# Mutations in a minibinder against a Sphingomonas DUF6894 protein

The target was a DUF6894 domain-containing protein from Sphingomonas.

Target sequence: MLYRFNLLSDGSPLPDEEGIELPNLETACFRAMRIAREIIGEEAKIGMIPLGWSIEIADDAGTVVATTIFADVVTIY

Starting binder: MSDDALAARFYQGAQRGEDPEDVAAELSADDLERVASFEDIFRRNLDESLAALAEEGLSDEEYEQEKSEIISYFDGLRSYLREVLRAARS

In silico complex, binder last:
Amino acid sequence: MLYRFNLLSDGSPLPDEEGIELPNLETACFRAMRIAREIIGEEAKIGMIPLGWSIEIADDAGTVVATTIFADVVTIY
Amino acid sequence: MSDDALAARFYQGAQRGEDPEDVAAELSADDLERVASFEDIFRRNLDESLAALAEEGLSDEEYEQEKSEIISYFDGLRSYLREVLRAARS
């Protein structure tokens, strides 16, 4: 099934217009966790840890079926 | 609650590390019966995810790394499921 990974940042939502074909929602949730961690790593290189961002996982119909909170995908000590 | 809403609630709880007792308290007896079947669903969906991974053309090293991470992720979901069901029975 096609899943869209829409990035919600501080003020500039970035819709995923292409999407990724994945076999099930659990795999989509795993992929969103990896995407969020990758973004956090890249932003950390310029001094920002975007814990307030999120990814909304939408199905082919546009329904949000899960949300990945960036603060939940990492551990801060 | 619908099967989709139930699955979404479960993934949210697992991701946030919510107390399994709190999640179990939100579920009806019918909901708990349906959640109990998620073990078989998670196993099937893991197999599907691994099959899709095998087709991505990764190097052997990349494949083994990704496979390990996917298995660990699904193991976490299964462990959380067991904790929720155990809490519901207490």

All structures and binding effects described here are predictions, and none was measured in the laboratory.

1. The first candidate combined the binder mutations Q15R and E66R and scored far below the starting design, which remained the incumbent (the best design so far). Q15, in helix 1, had grazed target T67, T68, D72 and V73, and E66, in helix 4, had formed a salt bridge with target R34. The candidate could not be placed reliably on the target. Repulsion between R66 and target R34 was plausible, but neither mutation was tried alone.

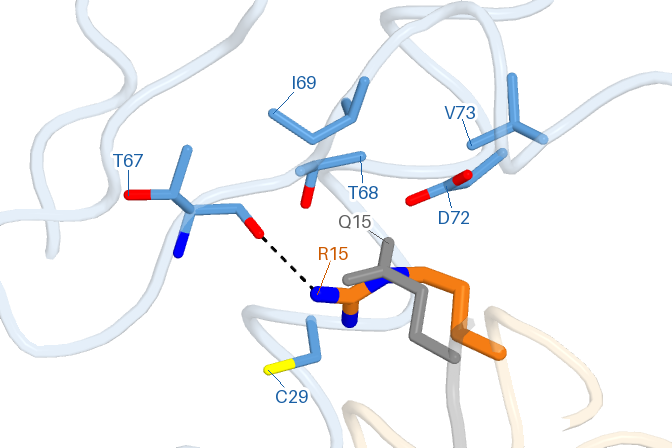
Q15R near target T67, T68, D72 and V73, with the old side chain in gray, the new one in orange and target residues in blue. In every panel, a dashed line is a polar contact in that particular model; the text counts only contacts that most of the models share.

2. A5Q, in helix 1, was predicted to be neutral and was not kept. Neither alanine nor glutamine made a lasting contact with the target.

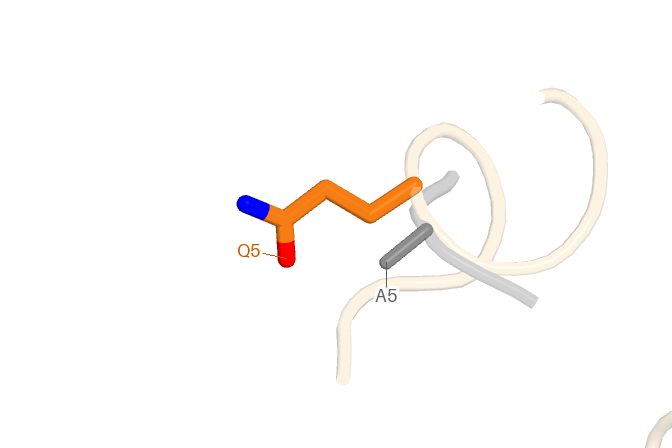
A5Q, with no target residue close enough to be drawn.

3. Q15L with Y73L gave a poorer predicted binder, and the incumbent stood. Y73, in helix 4, had rested on a hydrophobic patch formed by target C29, F30 and M33, while Q15 had made only marginal contact. No dependable binding mode emerged. Leucine may have covered the patch less well than an aromatic ring, although Q15L could also have been responsible.

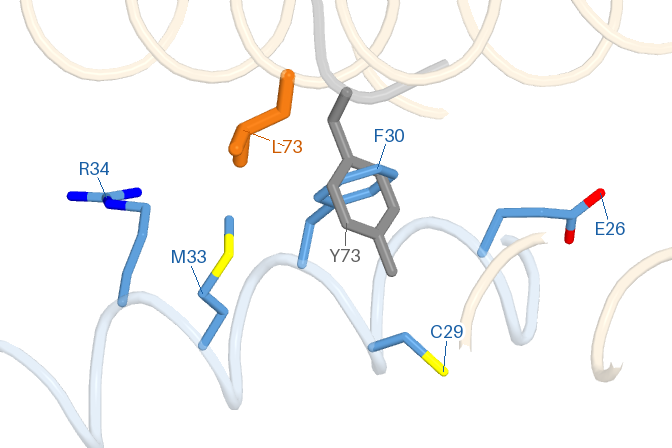
Y73L beside target C29, F30 and M33.

4. D47A, in helix 3, scored level with the incumbent and was set aside. The position had no persistent target contact with or without its negative charge.

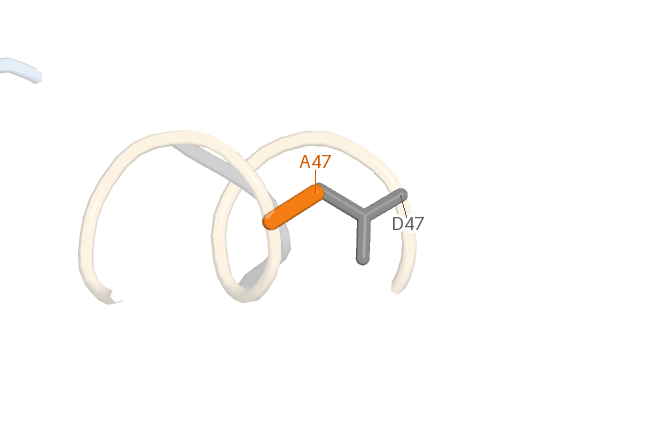
D47A, with no target residue within drawing range.

5. The candidate carrying S49A and Y73F was a better predicted binder and became the incumbent. In helix 3, A49 gave up the serine's hydrogen bond to target T27 but still lay against that residue. F73 retained the tyrosine's contacts with target C29, F30 and M33. Each mutation removed a hydroxyl group, which may have reduced the cost of shedding water on binding, but their contributions were not separated.

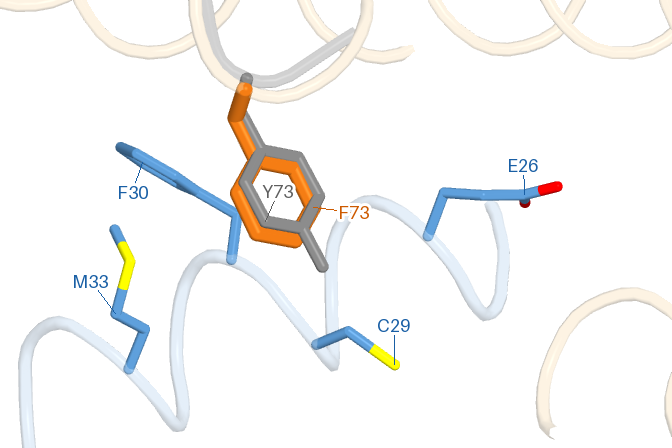
Y73F beside target E26, C29, F30 and M33.

6. A5Q together with Q15M scored above the incumbent, and both were carried forward. Q5 again stayed clear of the target. Q15 had by now settled against target D72, and M15 extended this contact to target M33 and V73. Binder D4 also gained contact with target L25. Because A5Q alone had been neutral in the starting design, Q15M was the likelier cause, its flexible nonpolar chain perhaps fitting well between the hydrophobic target residues.

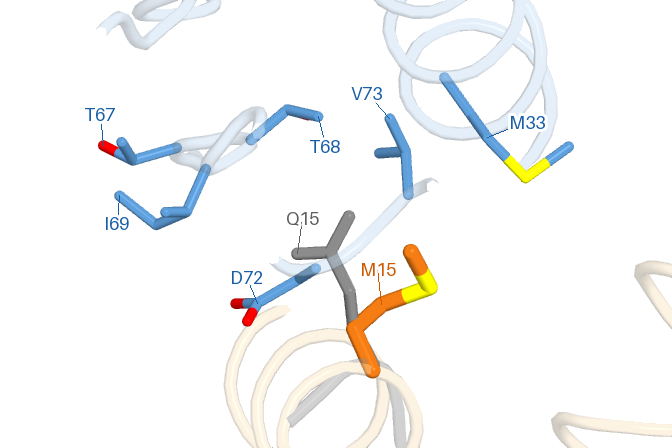
Q15M near target M33, D72 and V73.

7. Y11H, in helix 1, was expected to be a much weaker binder and was discarded. Y11 had contacted target L25 and E26 in the starting design, but in the incumbent it lay against target C29 and hydrogen-bonded to target T68. Histidine kept only the C29 contact, and binder N45 lost its packing against target E26. The shorter side chain apparently could not span the distance from C29 to T68.

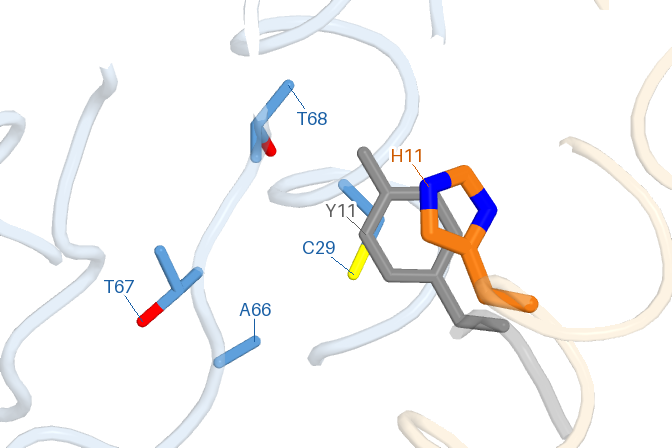
Y11H near target C29 and T68.

8. E48A, in helix 3, left predicted binding essentially unchanged and was not adopted. Alanine preserved the contact with target P23 but lost the glutamate's hydrogen bond to target N24. That bond to a target loop evidently added little, possibly because water could replace it.

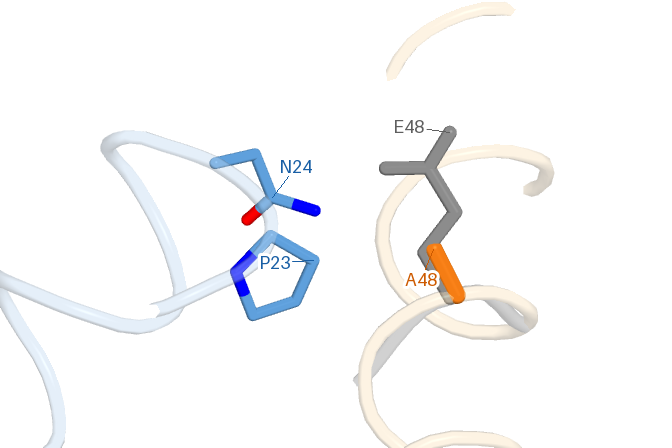
E48A beside target P23 and N24.

9. E66P was predicted to be deleterious, so the glutamate stayed. The salt bridge to target R34 disappeared, and proline made no stable contact in its place. The lost charge pairing could explain the result, as could disturbance of helix 4 by a residue that lacks a backbone amide hydrogen.

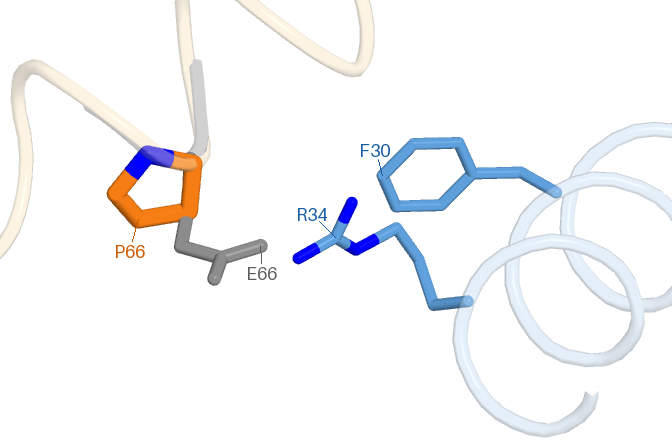
E66P near target F30 and R34.

10. Y11V combined with I70W scored far below the incumbent and was dropped. V11 still touched target C29 but could not hydrogen-bond to target T68. In helix 4, W70 kept the isoleucine's contact with target F30 and also reached target T27. Binder A49 lost its own contact with T27, and binder N45 no longer lay against target E26. The changes at position 11 resembled those seen with Y11H, although crowding by the bulky tryptophan may also have contributed.

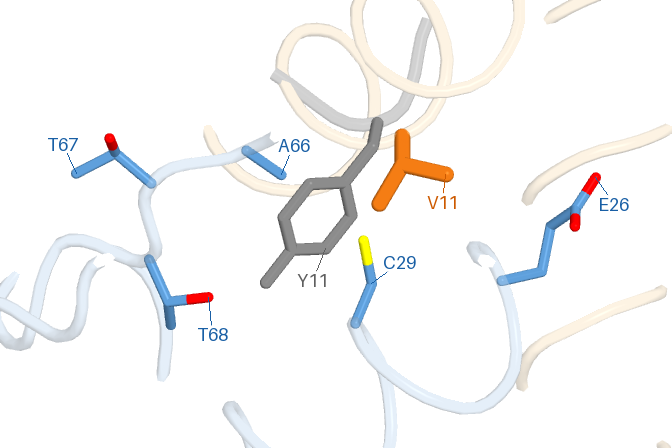
Y11V near target C29 and T68.

11. With I70L, the candidate scored about the same as the incumbent, which was retained. Leucine sat against target F30 as isoleucine had, suggesting that either aliphatic side chain of this size suited the ring.

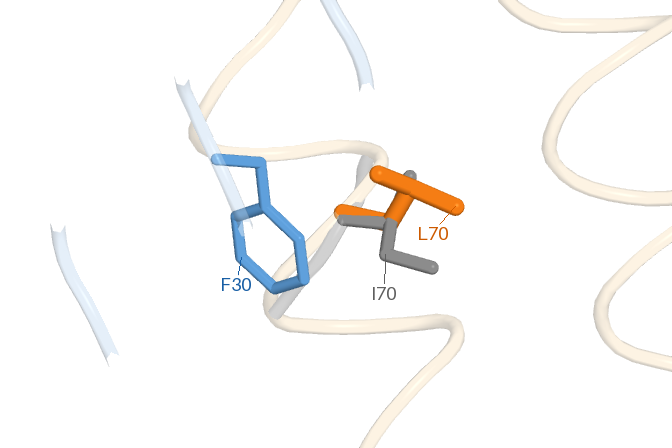
I70L beside target F30.

12. N45V, in helix 3, produced a far poorer predicted binder and was rejected. Valine preserved the backbone hydrogen bond to target N24 and the packing against target N24 and E26, but it lost the asparagine's hydrogen bond to E26. Binder L77 also lost contact with E26. This target carboxylate was ringed by nonpolar binder residues, including F42 and F74, and probably needed the asparagine amide as a polar partner.

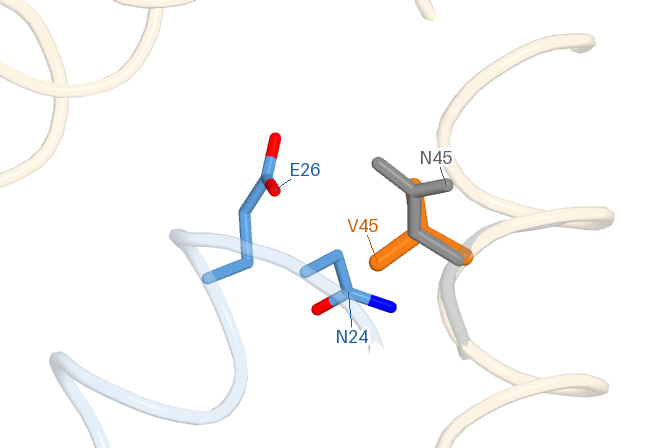
N45V beside target N24 and E26.

13. A7T, in helix 1, was predicted to be beneficial and entered the incumbent. Alanine had only brushed target L25 and E26, whereas threonine lay against both and hydrogen-bonded to E26. Binder A8 gained contact with target A66, and binder Y11 added a hydrogen bond to the backbone of target C29. The slightly larger side chain appeared to fill a gap and seat helix 1 more closely.

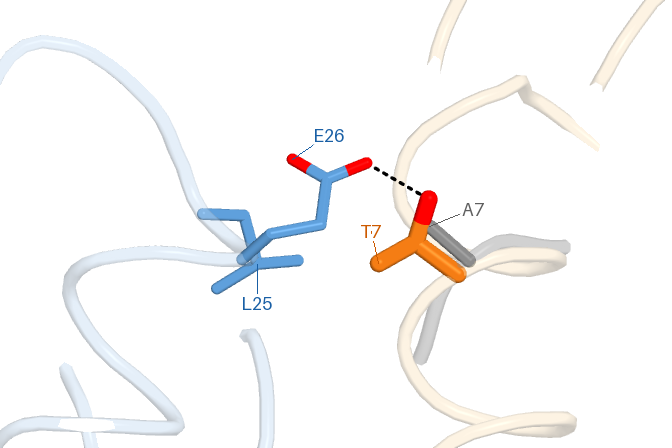
A7T beside target L25 and E26.

14. R78I, in helix 4, was expected to be a stronger binder and replaced the incumbent. Neither arginine nor isoleucine contacted the target consistently, so the contacts did not explain the gain. The hydrogen bond from binder T7 to target E26 was lost, which suggested that it had not been essential.

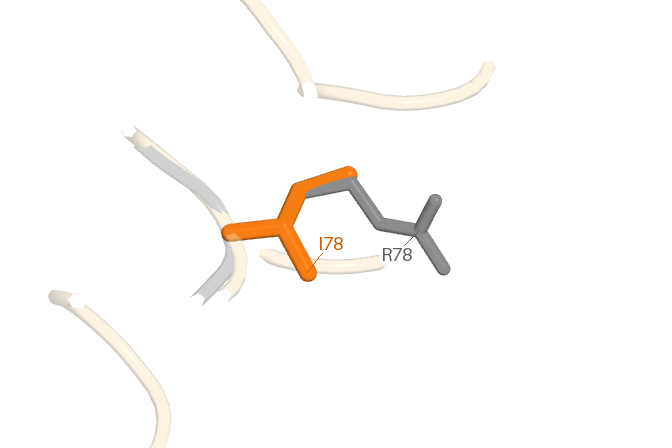
R78I, with no target residue near enough to be shown.

15. Pairing Y11F with F74E gave a poorer predicted binder, and neither was kept. F11 contacted target E26, C29, F30 and M33 but lacked the tyrosine's hydrogen bonds to target T68 and the C29 backbone. In helix 4, F74 had rested against target E26, and E74 now placed a like charge beside it. Binder T7 and F42 lost contact with E26, and binder M15 with target V73. New salt bridges, from binder E56 to target R34 and from binder E69 to target R37, did not compensate, nor did added packing between binder E66 and target R34. Both the missing hydroxyl and the charge repulsion were plausible causes.

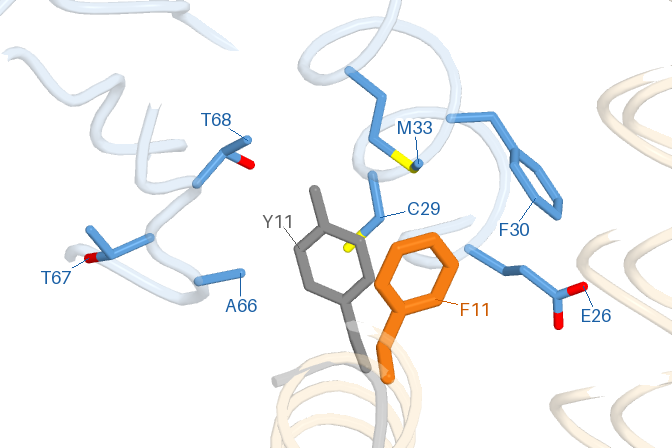
Y11F near target E26, C29, F30, M33 and T68.

16. E48A with F73N scored below the incumbent and was not retained. A48 lost the hydrogen bond to target N24 and only skimmed target P23 and N24. N73 touched target F30 but, unlike phenylalanine, not C29 or M33. Binder Y11 gained contact with target M33, and binder F74 and L77 with target F30, while binder M15, A49 and E69 lost contact with target V73, T27 and F30, respectively. As E48A alone had been neutral in an earlier incumbent, the likelier cause was the small polar asparagine on the hydrophobic patch.

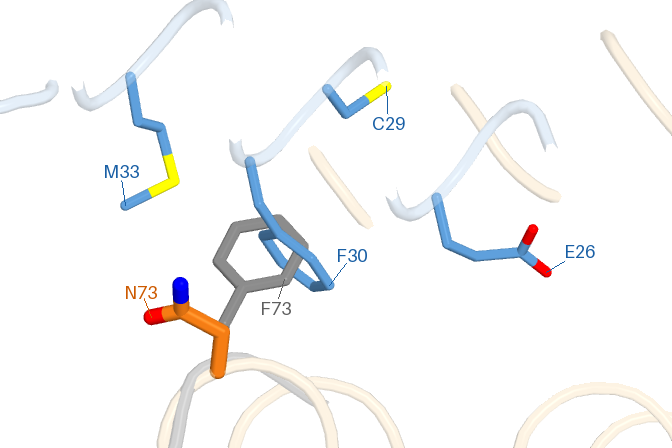
F73N beside target C29, F30 and M33.

The best design overall was candidate 14, which carried A5Q, A7T, Q15M, S49A, Y73F and R78I. It scored far above the starting design, and its interface was modelled with confidence.

Final binder: MSDDQLTARFYQGAMRGEDPEDVAAELSADDLERVASFEDIFRRNLDEALAALAEEGLSDEEYEQEKSEIISFFDGLISYLREVLRAARS

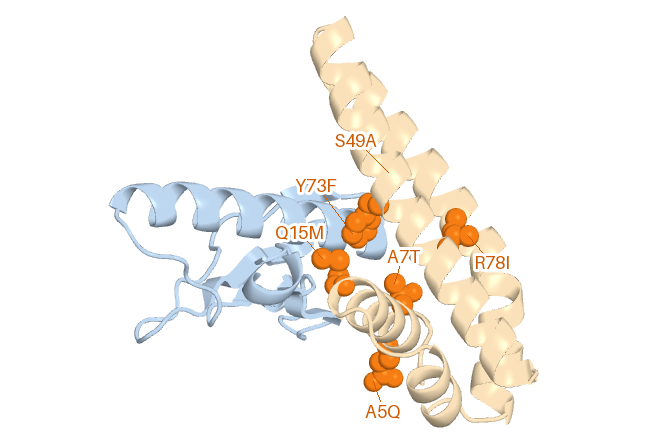
The whole final complex, with the target in pale blue, the binder in pale orange and side chains that differ from the start as orange spheres.

The predictions favored a binder that covered the target helix from L25 to R34 with nonpolar side chains and supplied a few well-placed polar partners. The clearest preferences were for tyrosine at binder position 11, reaching target C29 and T68, and asparagine at 45, hydrogen-bonding to target E26. The hydrophobic target surface appeared to suit phenylalanine at 73, isoleucine or leucine at 70, and methionine at 15. Threonine at 7 fitted against target L25 and E26, and alanine at 49 sufficed against target T27. Binder E66 and E69 paired with target R34, and binder R16 with target D72, although of these only E66 was varied. Binder positions 5, 47 and 48 tolerated the mutations tried, while isoleucine at 78 was favored without an evident interface role.

The predictions argued against histidine at binder position 11, valine at 45 and proline at 66. Evidence from paired mutations, which was less certain, also counted against other replacements of Y11, nonaromatic residues at 73, arginine or leucine at 15, tryptophan at 70, and like charges facing target E26 or R34.